The starting design is an antibody Fv that sits against the XisI protein of Cyanophyceae, with its heavy-chain CDR-H3 lying along a target loop and CDR-H1, CDR-L1 and CDR-L2 gathered around it. All structures and binding effects described here are computer predictions, not measurements.

Target sequence: METITYQQLIKDIIENYAHKHPQDNDIETQIVCDTINNHYLLLYVGWQGEKQIYGCPIHVDIKDNKFWIQRDLTEQGIASQLLESGVSKENIVLGFRSPFNRKFTDFATP

Starting design: VH: QVQLVESGGGVVRPGRSLRLSCAASGFTFKYYGMNWVRQAPGKGLEWVAYISSDGSSTYYRDSVKGRFTISRDDSKNTLYLQMNSLRTEDTAVYYCARAANYQFSDKPKPSALGVWGLGTTVTVSS VL: DIVMTQSPLSLSVTPGEPASISCRSSQSLEVEPDISALDWYLQKPGHSPQLLIYLASYRASGVPDRFSGSGSGTEYTLKISRVEAEDVGVYYCMQALQYPPTFGQGTKLEIK

Predicted complex (target, then binder):
Amino acid sequence: METITYQQLIKDIIENYAHKHPQDNDIETQIVCDTINNHYLLLYVGWQGEKQIYGCPIHVDIKDNKFWIQRDLTEQGIASQLLESGVSKENIVLGFRSPFNRKFTDFATP
Amino acid sequence: QVQLVESGGGVVRPGRSLRLSCAASGFTFKYYGMNWVRQAPGKGLEWVAYISSDGSSTYYRDSVKGRFTISRDDSKNTLYLQMNSLRTEDTAVYYCARAANYQFSDKPKPSALGVWGLGTTVTVSS
Amino acid sequence: DIVMTQSPLSLSVTPGEPASISCRSSQSLEVEPDISALDWYLQKPGHSPQLLIYLASYRASGVPDRFSGSGSGTEYTLKISRVEAEDVGVYYCMQALQYPPTFGQGTKLEIK
Repeated sequence: METITYQQLIKDIIENYAHKHPQDNDIETQIVCDTINNHYLLLYVGWQGEKQIYGCPIHVDIKDNKFWIQRDLTEQGIASQLLESGVSKENIVLGFRSPFNRKFTDFATP
Repeated sequence: QVQLVESGGGVVRPGRSLRLSCAASGFTFKYYGMNWVRQAPGKGLEWVAYISSDGSSTYYRDSVKGRFTISRDDSKNTLYLQMNSLRTEDTAVYYCARAANYQFSDKPKPSALGVWGLGTTVTVSS
Repeated sequence: DIVMTQSPLSLSVTPGEPASISCRSSQSLEVEPDISALDWYLQKPGHSPQLLIYLASYRASGVPDRFSGSGSGTEYTLKISRVEAEDVGVYYCMQALQYPPTFGQGTKLEIK
């Protein structure tokens, strides 16, 4: 059995989400996978009438061989998907929480 | 396939107790917060209670606080609602619902209800 | 508690035509710019509710793209670009900003 890399895992999660959540013609879905600096984002960019749309439902970094969840607006949750794919809790950091509050989770504090 | 199935509803007189169960399948139950939501006959939706994924936080609507207890057993993939001192106004279909796992803040707040059960009917009357 | 008010309470639509449902809250539901704690649900006749839109504008998995949500502050709108027969049912908004989460009174959508 081939081992999936952290980079490929988060890329697959983002692509699957984008496929299942198509947007209107006036809103572009941008998948940003910077494998050099390990930044993985899904962005919505466009206009809804006169209102500019700029949203980021997913932002995950890979840093020090851990997933850093910087933003997660997905209904299923990125952390739960990573766990279900076999990533250990000690390799997941809830980056959207303060360093102090990470201590009160089962996840890594870095 | 993700599924939630409630059971334990029935017809009881005021002042009695019932325990509702919600069996979860198709997802890793222990990673999700869970809710109870009810709907009186011919009426709208009304949130009842919440329990966090690790069971450490619970919240209740005021009208059931002190009478109802939400709990979970992750080894059985089951959510519970213990309903004591039932009143006629508790008559409703009771749904369990899985909370969405997005987060914006360190403070607890509700989430969208992404998965709903089939419902179980509780009738409180003489 | 945050009061959620829907309008209209009932709506009859010809198939293929657009529909729009409004939801007003007694206080702002904004968490961040462009993120509001407002969800939309559909309860089809004889069925459990299902999530359509969360955070005002994010479509739940499997929900057709003819459904869209918008709004900010205290005013939110669900739009259906082309109503189909399967869209009949009762639509509810819900605020998820604070406990207790509270629902609007519902909007019944019917086909003409």

Numbering is sequential along each chain. Both antibody chains meet target Leu73 and Glu75. Nearby, CDR-H1 rests on the target helix bearing Ser80, Leu83 and Glu84, while CDR-H3 reaches target Phe96, Arg97 and Asn101.

Trial 1 pairs heavy-chain p.Ser105Thr with light-chain p.Tyr58Leu and is predicted to bind better. Leucine gives up the tyrosine's contact with target Pro57 but still lies against target Tyr44 and Leu73, suggesting that a smaller hydrophobic group suffices. Threonine only grazes target Phe96. Both mutations carry forward, their contributions unseparated.

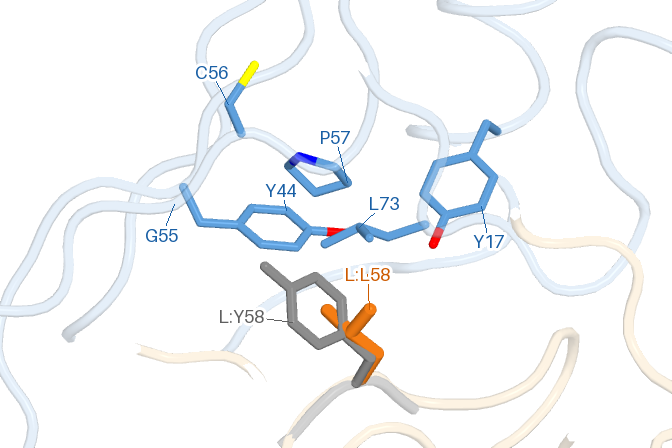
Light-chain p.Tyr58Leu, with the old side chain gray, the new one orange, and target residues including Tyr44, Pro57 and Leu73 blue. Only one of the repeated predictions is pictured each time, with dashes for its possible hydrogen bonds; the discussion ignores those that don't recur across predictions.

In trial 2, heavy-chain p.Tyr32Lys and p.Gln103Val are far inferior by the score to the best design so far. Lysine keeps the hydrogen bond to the target Gln76 backbone and adds one to target Ser80. Valine preserves both the backbone bond with target Asp72 and the packing against target Phe96. These contacts do not explain the drop.

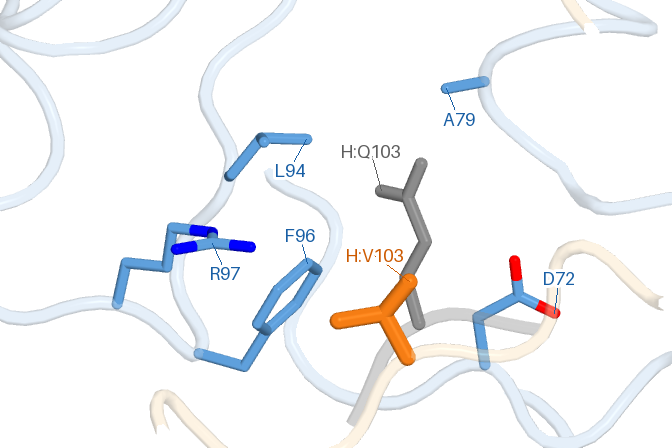
Heavy-chain p.Gln103Val near target Asp72, Phe96 and Arg97.

Trial 3, heavy-chain p.Thr28Tyr and p.Ala100His, is predicted to bind worse. Tyrosine still touches target Glu84 but loses threonine's hydrogen bond, perhaps because its hydroxyl sits too far out. Histidine meets target Glu75 as alanine did, while that glutamate's salt bridge with heavy-chain Arg98 disappears.

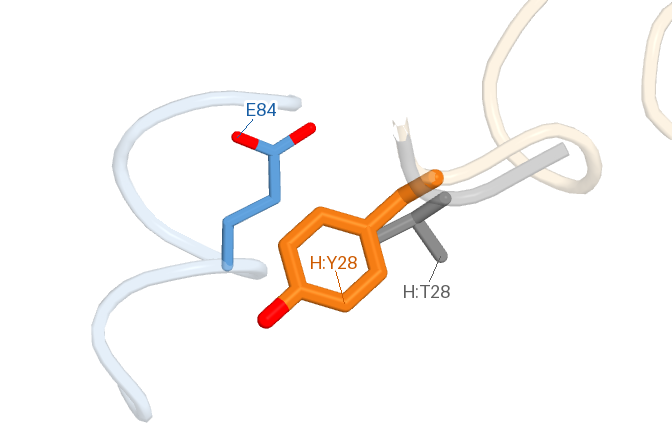
Heavy-chain p.Thr28Tyr beside target Glu84.

Trial 4 combines heavy-chain p.Tyr31Met and p.Ala100Leu with light-chain p.Pro33Glu and is superior by the score. Flexible methionine covers target Ser80, Leu83 and Glu84, as tyrosine did, and leucine may offer more surface to target Glu75. The new glutamate finds no lasting partner. Heavy-chain Asn101 and Asp106 gain hydrogen bonds to the backbones of target Gln76 and Ser98, respectively. The heavy-chain Arg98 salt bridge is lost here too, so it appears dispensable. All three mutations are kept.

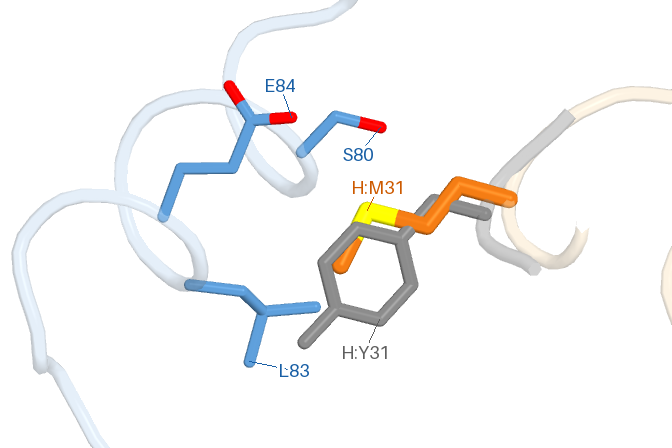
Heavy-chain p.Tyr31Met with target Ser80, Leu83 and Glu84.

With heavy-chain p.Thr105Ala and light-chain p.Ser61Asp, trial 5 is predicted to bind worse. Aspartate adds a hydrogen bond to target His21 but puts negative charge beside target Glu75, a plausible source of repulsion. Alanine, like threonine, merely brushes target Phe96.

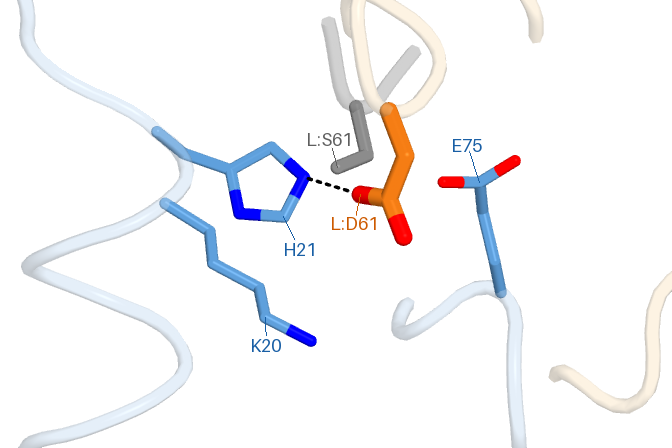
Light-chain p.Ser61Asp among target Lys20, His21 and Glu75.

Trial 6 introduces heavy-chain p.Tyr32Gln with light-chain p.Asp34Gln and p.Tyr54His, and is inferior by the score. Histidine loses the tyrosine's hydrogen bond to the target Leu73 backbone and most of its packing against target Leu73 and Glu75. Light-chain Gln34 trades a salt bridge with target Arg71 for hydrogen bonds to the target backbone, while heavy-chain position 32 stays marginal. Either light-chain loss could matter.

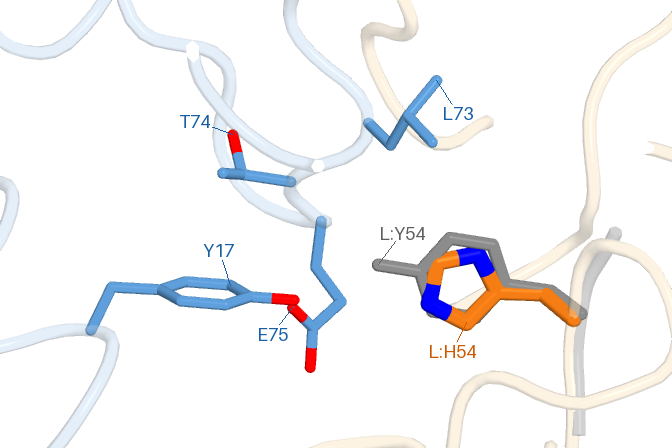
Light-chain p.Tyr54His near target Tyr17, Leu73 and Glu75.

Heavy-chain p.Met31Tyr, p.Leu100Pro and p.Thr105Ser make up trial 7, which is predicted to bind far worse. The restored tyrosine reaches only Leu83 on the target helix, and serine skims target Phe96 and Arg97. Proline still meets target Glu75, but its constrained backbone may strain CDR-H3 beside heavy-chain Asn101.

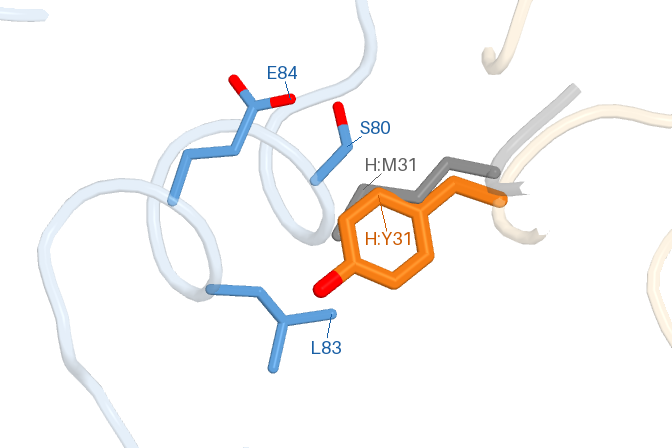
Heavy-chain p.Met31Tyr with target Ser80, Leu83 and Glu84.

In trial 8, light-chain p.Tyr54Met, p.Leu58Gly and p.Ser61Tyr are inferior by the score. Methionine keeps contact with target Glu75 but neither bonds to nor covers target Leu73. Glycine, lacking a side chain, lets go of target Tyr44 and Leu73. The new tyrosine's contact with target Lys20 apparently cannot compensate.

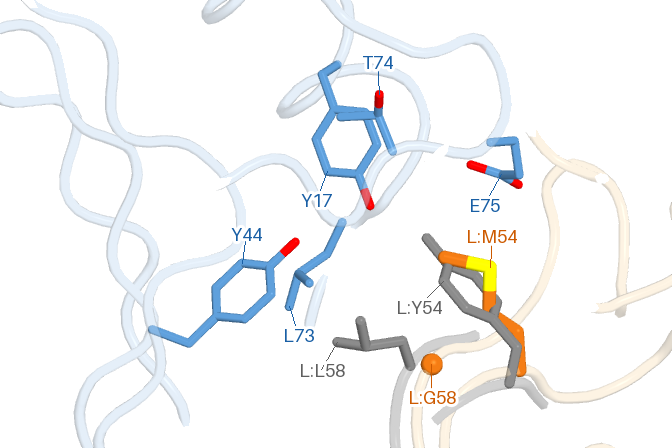
Light-chain p.Tyr54Met and p.Leu58Gly around target Tyr44, Leu73 and Glu75.

Trial 9 joins heavy-chain p.Tyr32Glu and p.Asp106Ala to light-chain p.Ser61Thr and is predicted to bind worse. Alanine cannot reproduce the aspartate's salt bridge with target Arg97 or its hydrogen bonds to target Ser98 and Asn101, and the new glutamate makes no stable contact. These losses probably outweigh threonine's added hydrogen bonds to target His21 and Glu75.

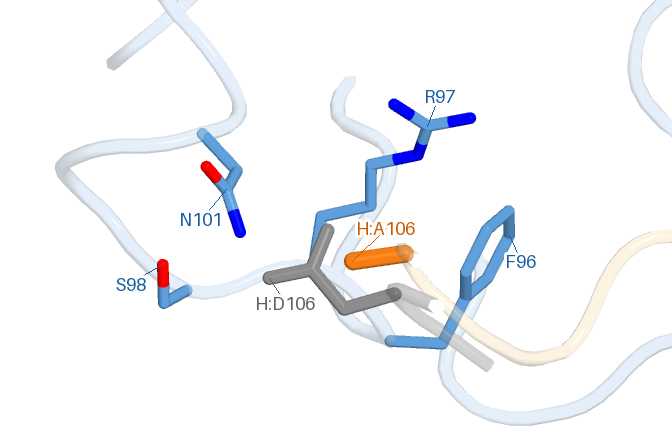
Heavy-chain p.Asp106Ala beside target Arg97, Ser98 and Asn101.

Heavy-chain p.Leu100Phe and p.Phe104Leu leave trial 10 far inferior by the score. Leucine scarcely reaches target Leu73, where the aromatic ring had rested. The new phenylalanine still contacts target Glu75, but heavy-chain Gln103 loses its backbone bond with target Asp72, suggesting that redistributing bulk unsettles CDR-H3.

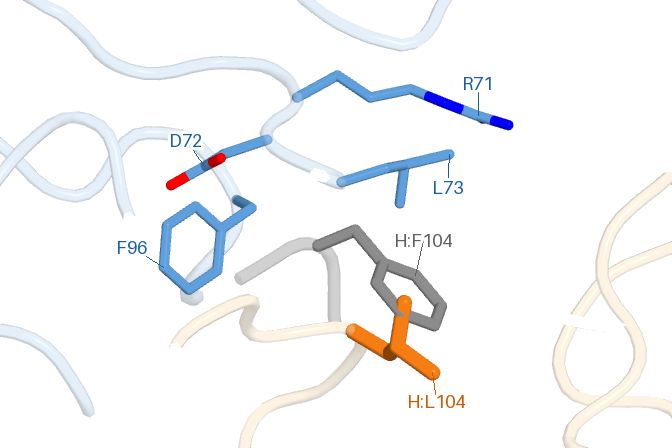
Heavy-chain p.Phe104Leu near target Arg71, Asp72 and Leu73.

Trial 11, with light-chain p.Ile35Glu, p.Leu55Val and p.Leu58Gly, is predicted to bind worse. Glutamate forms a salt bridge with target Arg71 and stays against target Leu73, but the shorter valine and glycine both withdraw from that leucine. An added charge pair seems a poor exchange for hydrophobic cover.

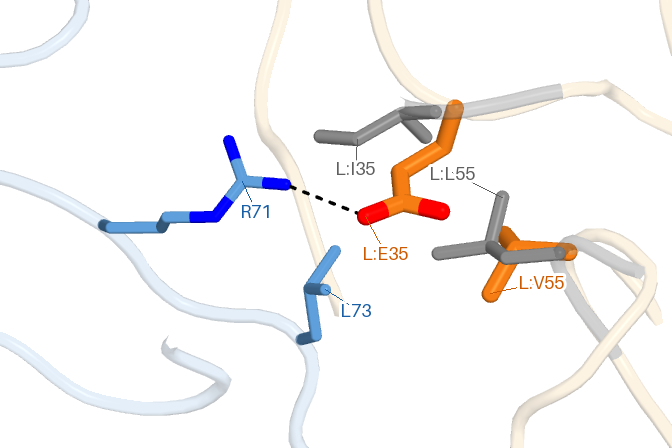
Light-chain p.Ile35Glu and p.Leu55Val with target Arg71 and Leu73.

In trial 12, heavy-chain p.Tyr32Trp and light-chain p.Leu55Met are about level by the score with the best design so far. Tryptophan settles more fully against target Gln76, and methionine maintains the contact with target Leu73, while heavy-chain Asp106 loses a hydrogen bond to target Ser98. These conservative changes appear tolerated but are not kept.

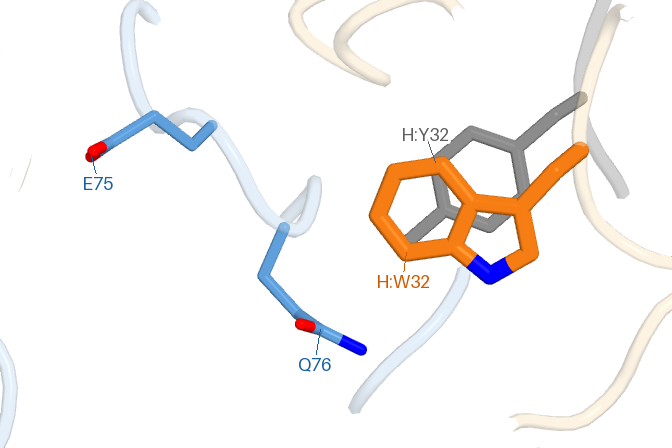
Heavy-chain p.Tyr32Trp beside target Glu75 and Gln76.

Trial 13 brings heavy-chain p.Leu100Ile and p.Asn101Asp together with light-chain p.Leu58Phe and is predicted to bind far worse. Asparagine had hydrogen-bonded to target Ser80 and the backbones of target Glu75 and Gln76. Aspartate holds none of them, plausibly because it lacks the amide donor and brings negative charge near that glutamate. Heavy-chain Tyr102 also loses its hold on target Leu73 and Thr74. Isoleucine and phenylalanine retain contact with target Glu75 and Leu73, respectively.

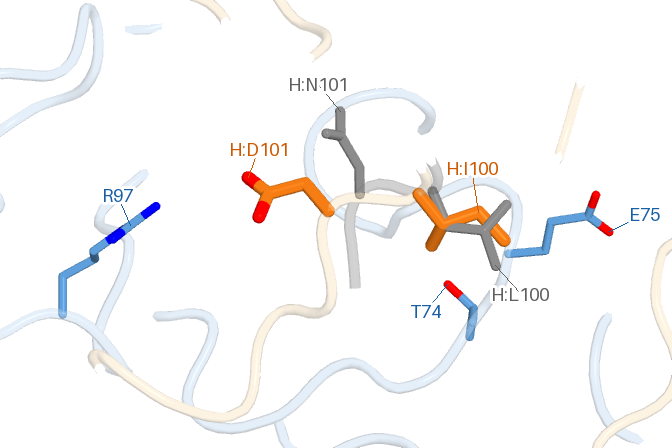
Heavy-chain p.Asn101Asp and p.Leu100Ile near target Thr74, Glu75 and Arg97, with the old binder laid onto the new pose.

Light-chain p.Leu58Met and p.Ser61His, in trial 14, leave predicted binding essentially unchanged. Methionine stays on target Leu73 while exchanging target Tyr44 for Pro57. Histidine preserves the backbone bond to target Glu75 and additionally leans on target Lys20. Neither mutation carries forward.

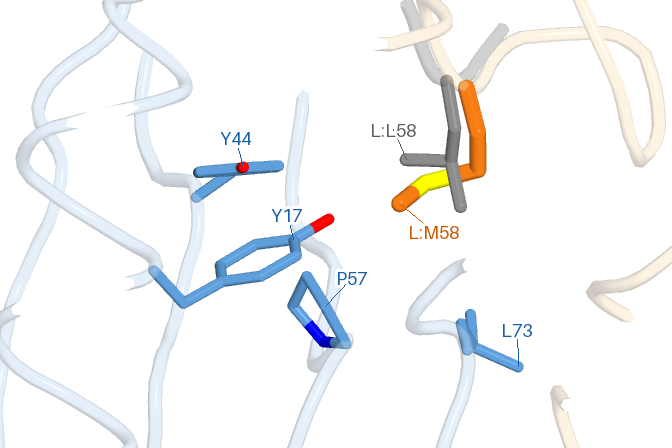
Light-chain p.Leu58Met among target Tyr44, Pro57 and Leu73.

Trial 15 makes heavy-chain p.Thr28Asn and p.Thr105Pro and is inferior by the score. Although polar, asparagine does not reproduce threonine's hydrogen bond to target Glu84. Proline itself hardly meets the target but may reshape CDR-H3, since heavy-chain Gln103 loses its backbone bond with target Asp72 and heavy-chain Asp106 its salt bridge with target Arg97.

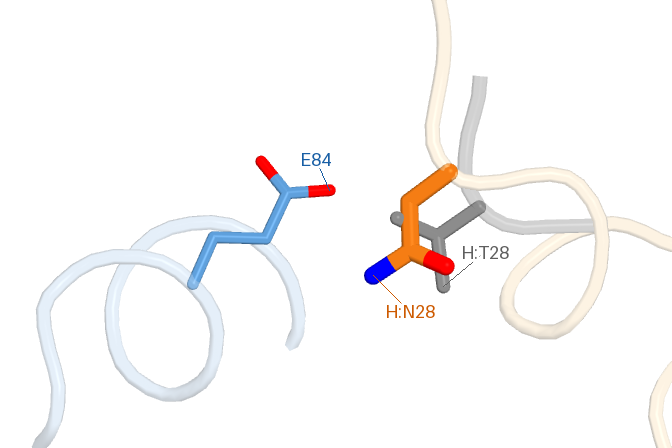
Heavy-chain p.Thr28Asn beside target Glu84.

With heavy-chain p.Gln103Asn and light-chain p.Pro101Leu, trial 16 is predicted to bind better. Asparagine keeps glutamine's contacts with target Asp72 and Phe96, and leucine, like proline, has no lasting target contact. Heavy-chain Pro108 now rests on target Arg97 and light-chain Tyr54 hydrogen-bonds to target Glu75, while heavy-chain Asp106 and light-chain Asp34 lose their salt bridges. This mixed exchange does not clearly explain the gain. Both mutations are kept.

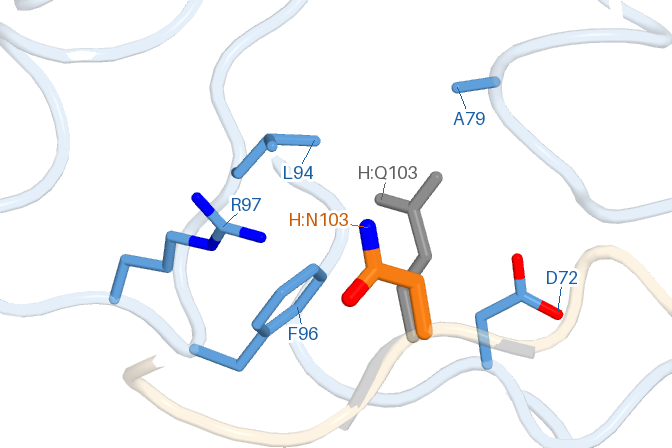
Heavy-chain p.Gln103Asn near target Asp72, Phe96 and Arg97.

The trial 16 design is the best overall and is predicted to bind far better than the start. It carries heavy-chain p.Tyr31Met, p.Ala100Leu, p.Gln103Asn and p.Ser105Thr, with light-chain p.Pro33Glu, p.Tyr58Leu and p.Pro101Leu.

Final design: VH: QVQLVESGGGVVRPGRSLRLSCAASGFTFKMYGMNWVRQAPGKGLEWVAYISSDGSSTYYRDSVKGRFTISRDDSKNTLYLQMNSLRTEDTAVYYCARALNYNFTDKPKPSALGVWGLGTTVTVSS VL: DIVMTQSPLSLSVTPGEPASISCRSSQSLEVEEDISALDWYLQKPGHSPQLLIYLASLRASGVPDRFSGSGSGTEYTLKISRVEAEDVGVYYCMQALQYPLTFGQGTKLEIK

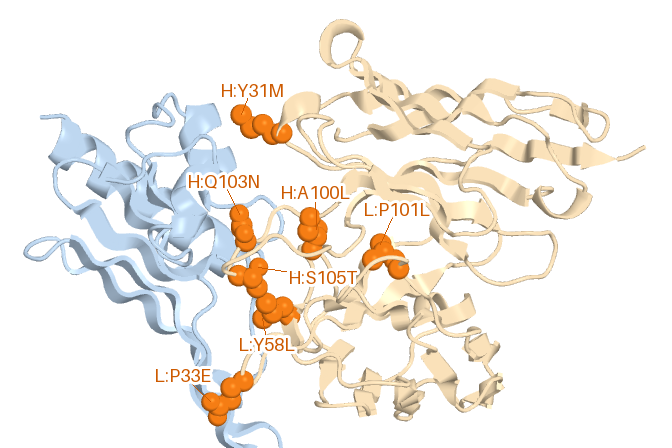
The final complex, with the target pale blue, the binder pale orange and side chains that differ from the start as orange spheres.

Because mutations always came in groups, preferences at single positions remain inferences. The predictions favor hydrophobic cover around target Leu73, supplied by aromatic heavy-chain Tyr102 and Phe104 and aliphatic light-chain Ile35, Leu55 and Leu58. They also favor hydrogen bonds along the target backbone from Asp72 to Gln76, made by heavy-chain residues 101 to 103 and light-chain Tyr54, with neutral amides at heavy-chain 101 and 103 and leucine at heavy-chain 100. At the edges, they favor the small hydroxyl-bearing heavy-chain Thr28 at target Glu84, flexible heavy-chain Met31 on the same helix, and the heavy-chain Asp106 carboxylate at target Ser98 and Asn101.

The predictions disfavor new negative charge near target Glu75, stripping cover from target Leu73, proline at heavy-chain 100 or 105, and loss of the aromatic ring at heavy-chain 32. An extra salt bridge or peripheral hydrogen bond is not, by itself, expected to improve binding.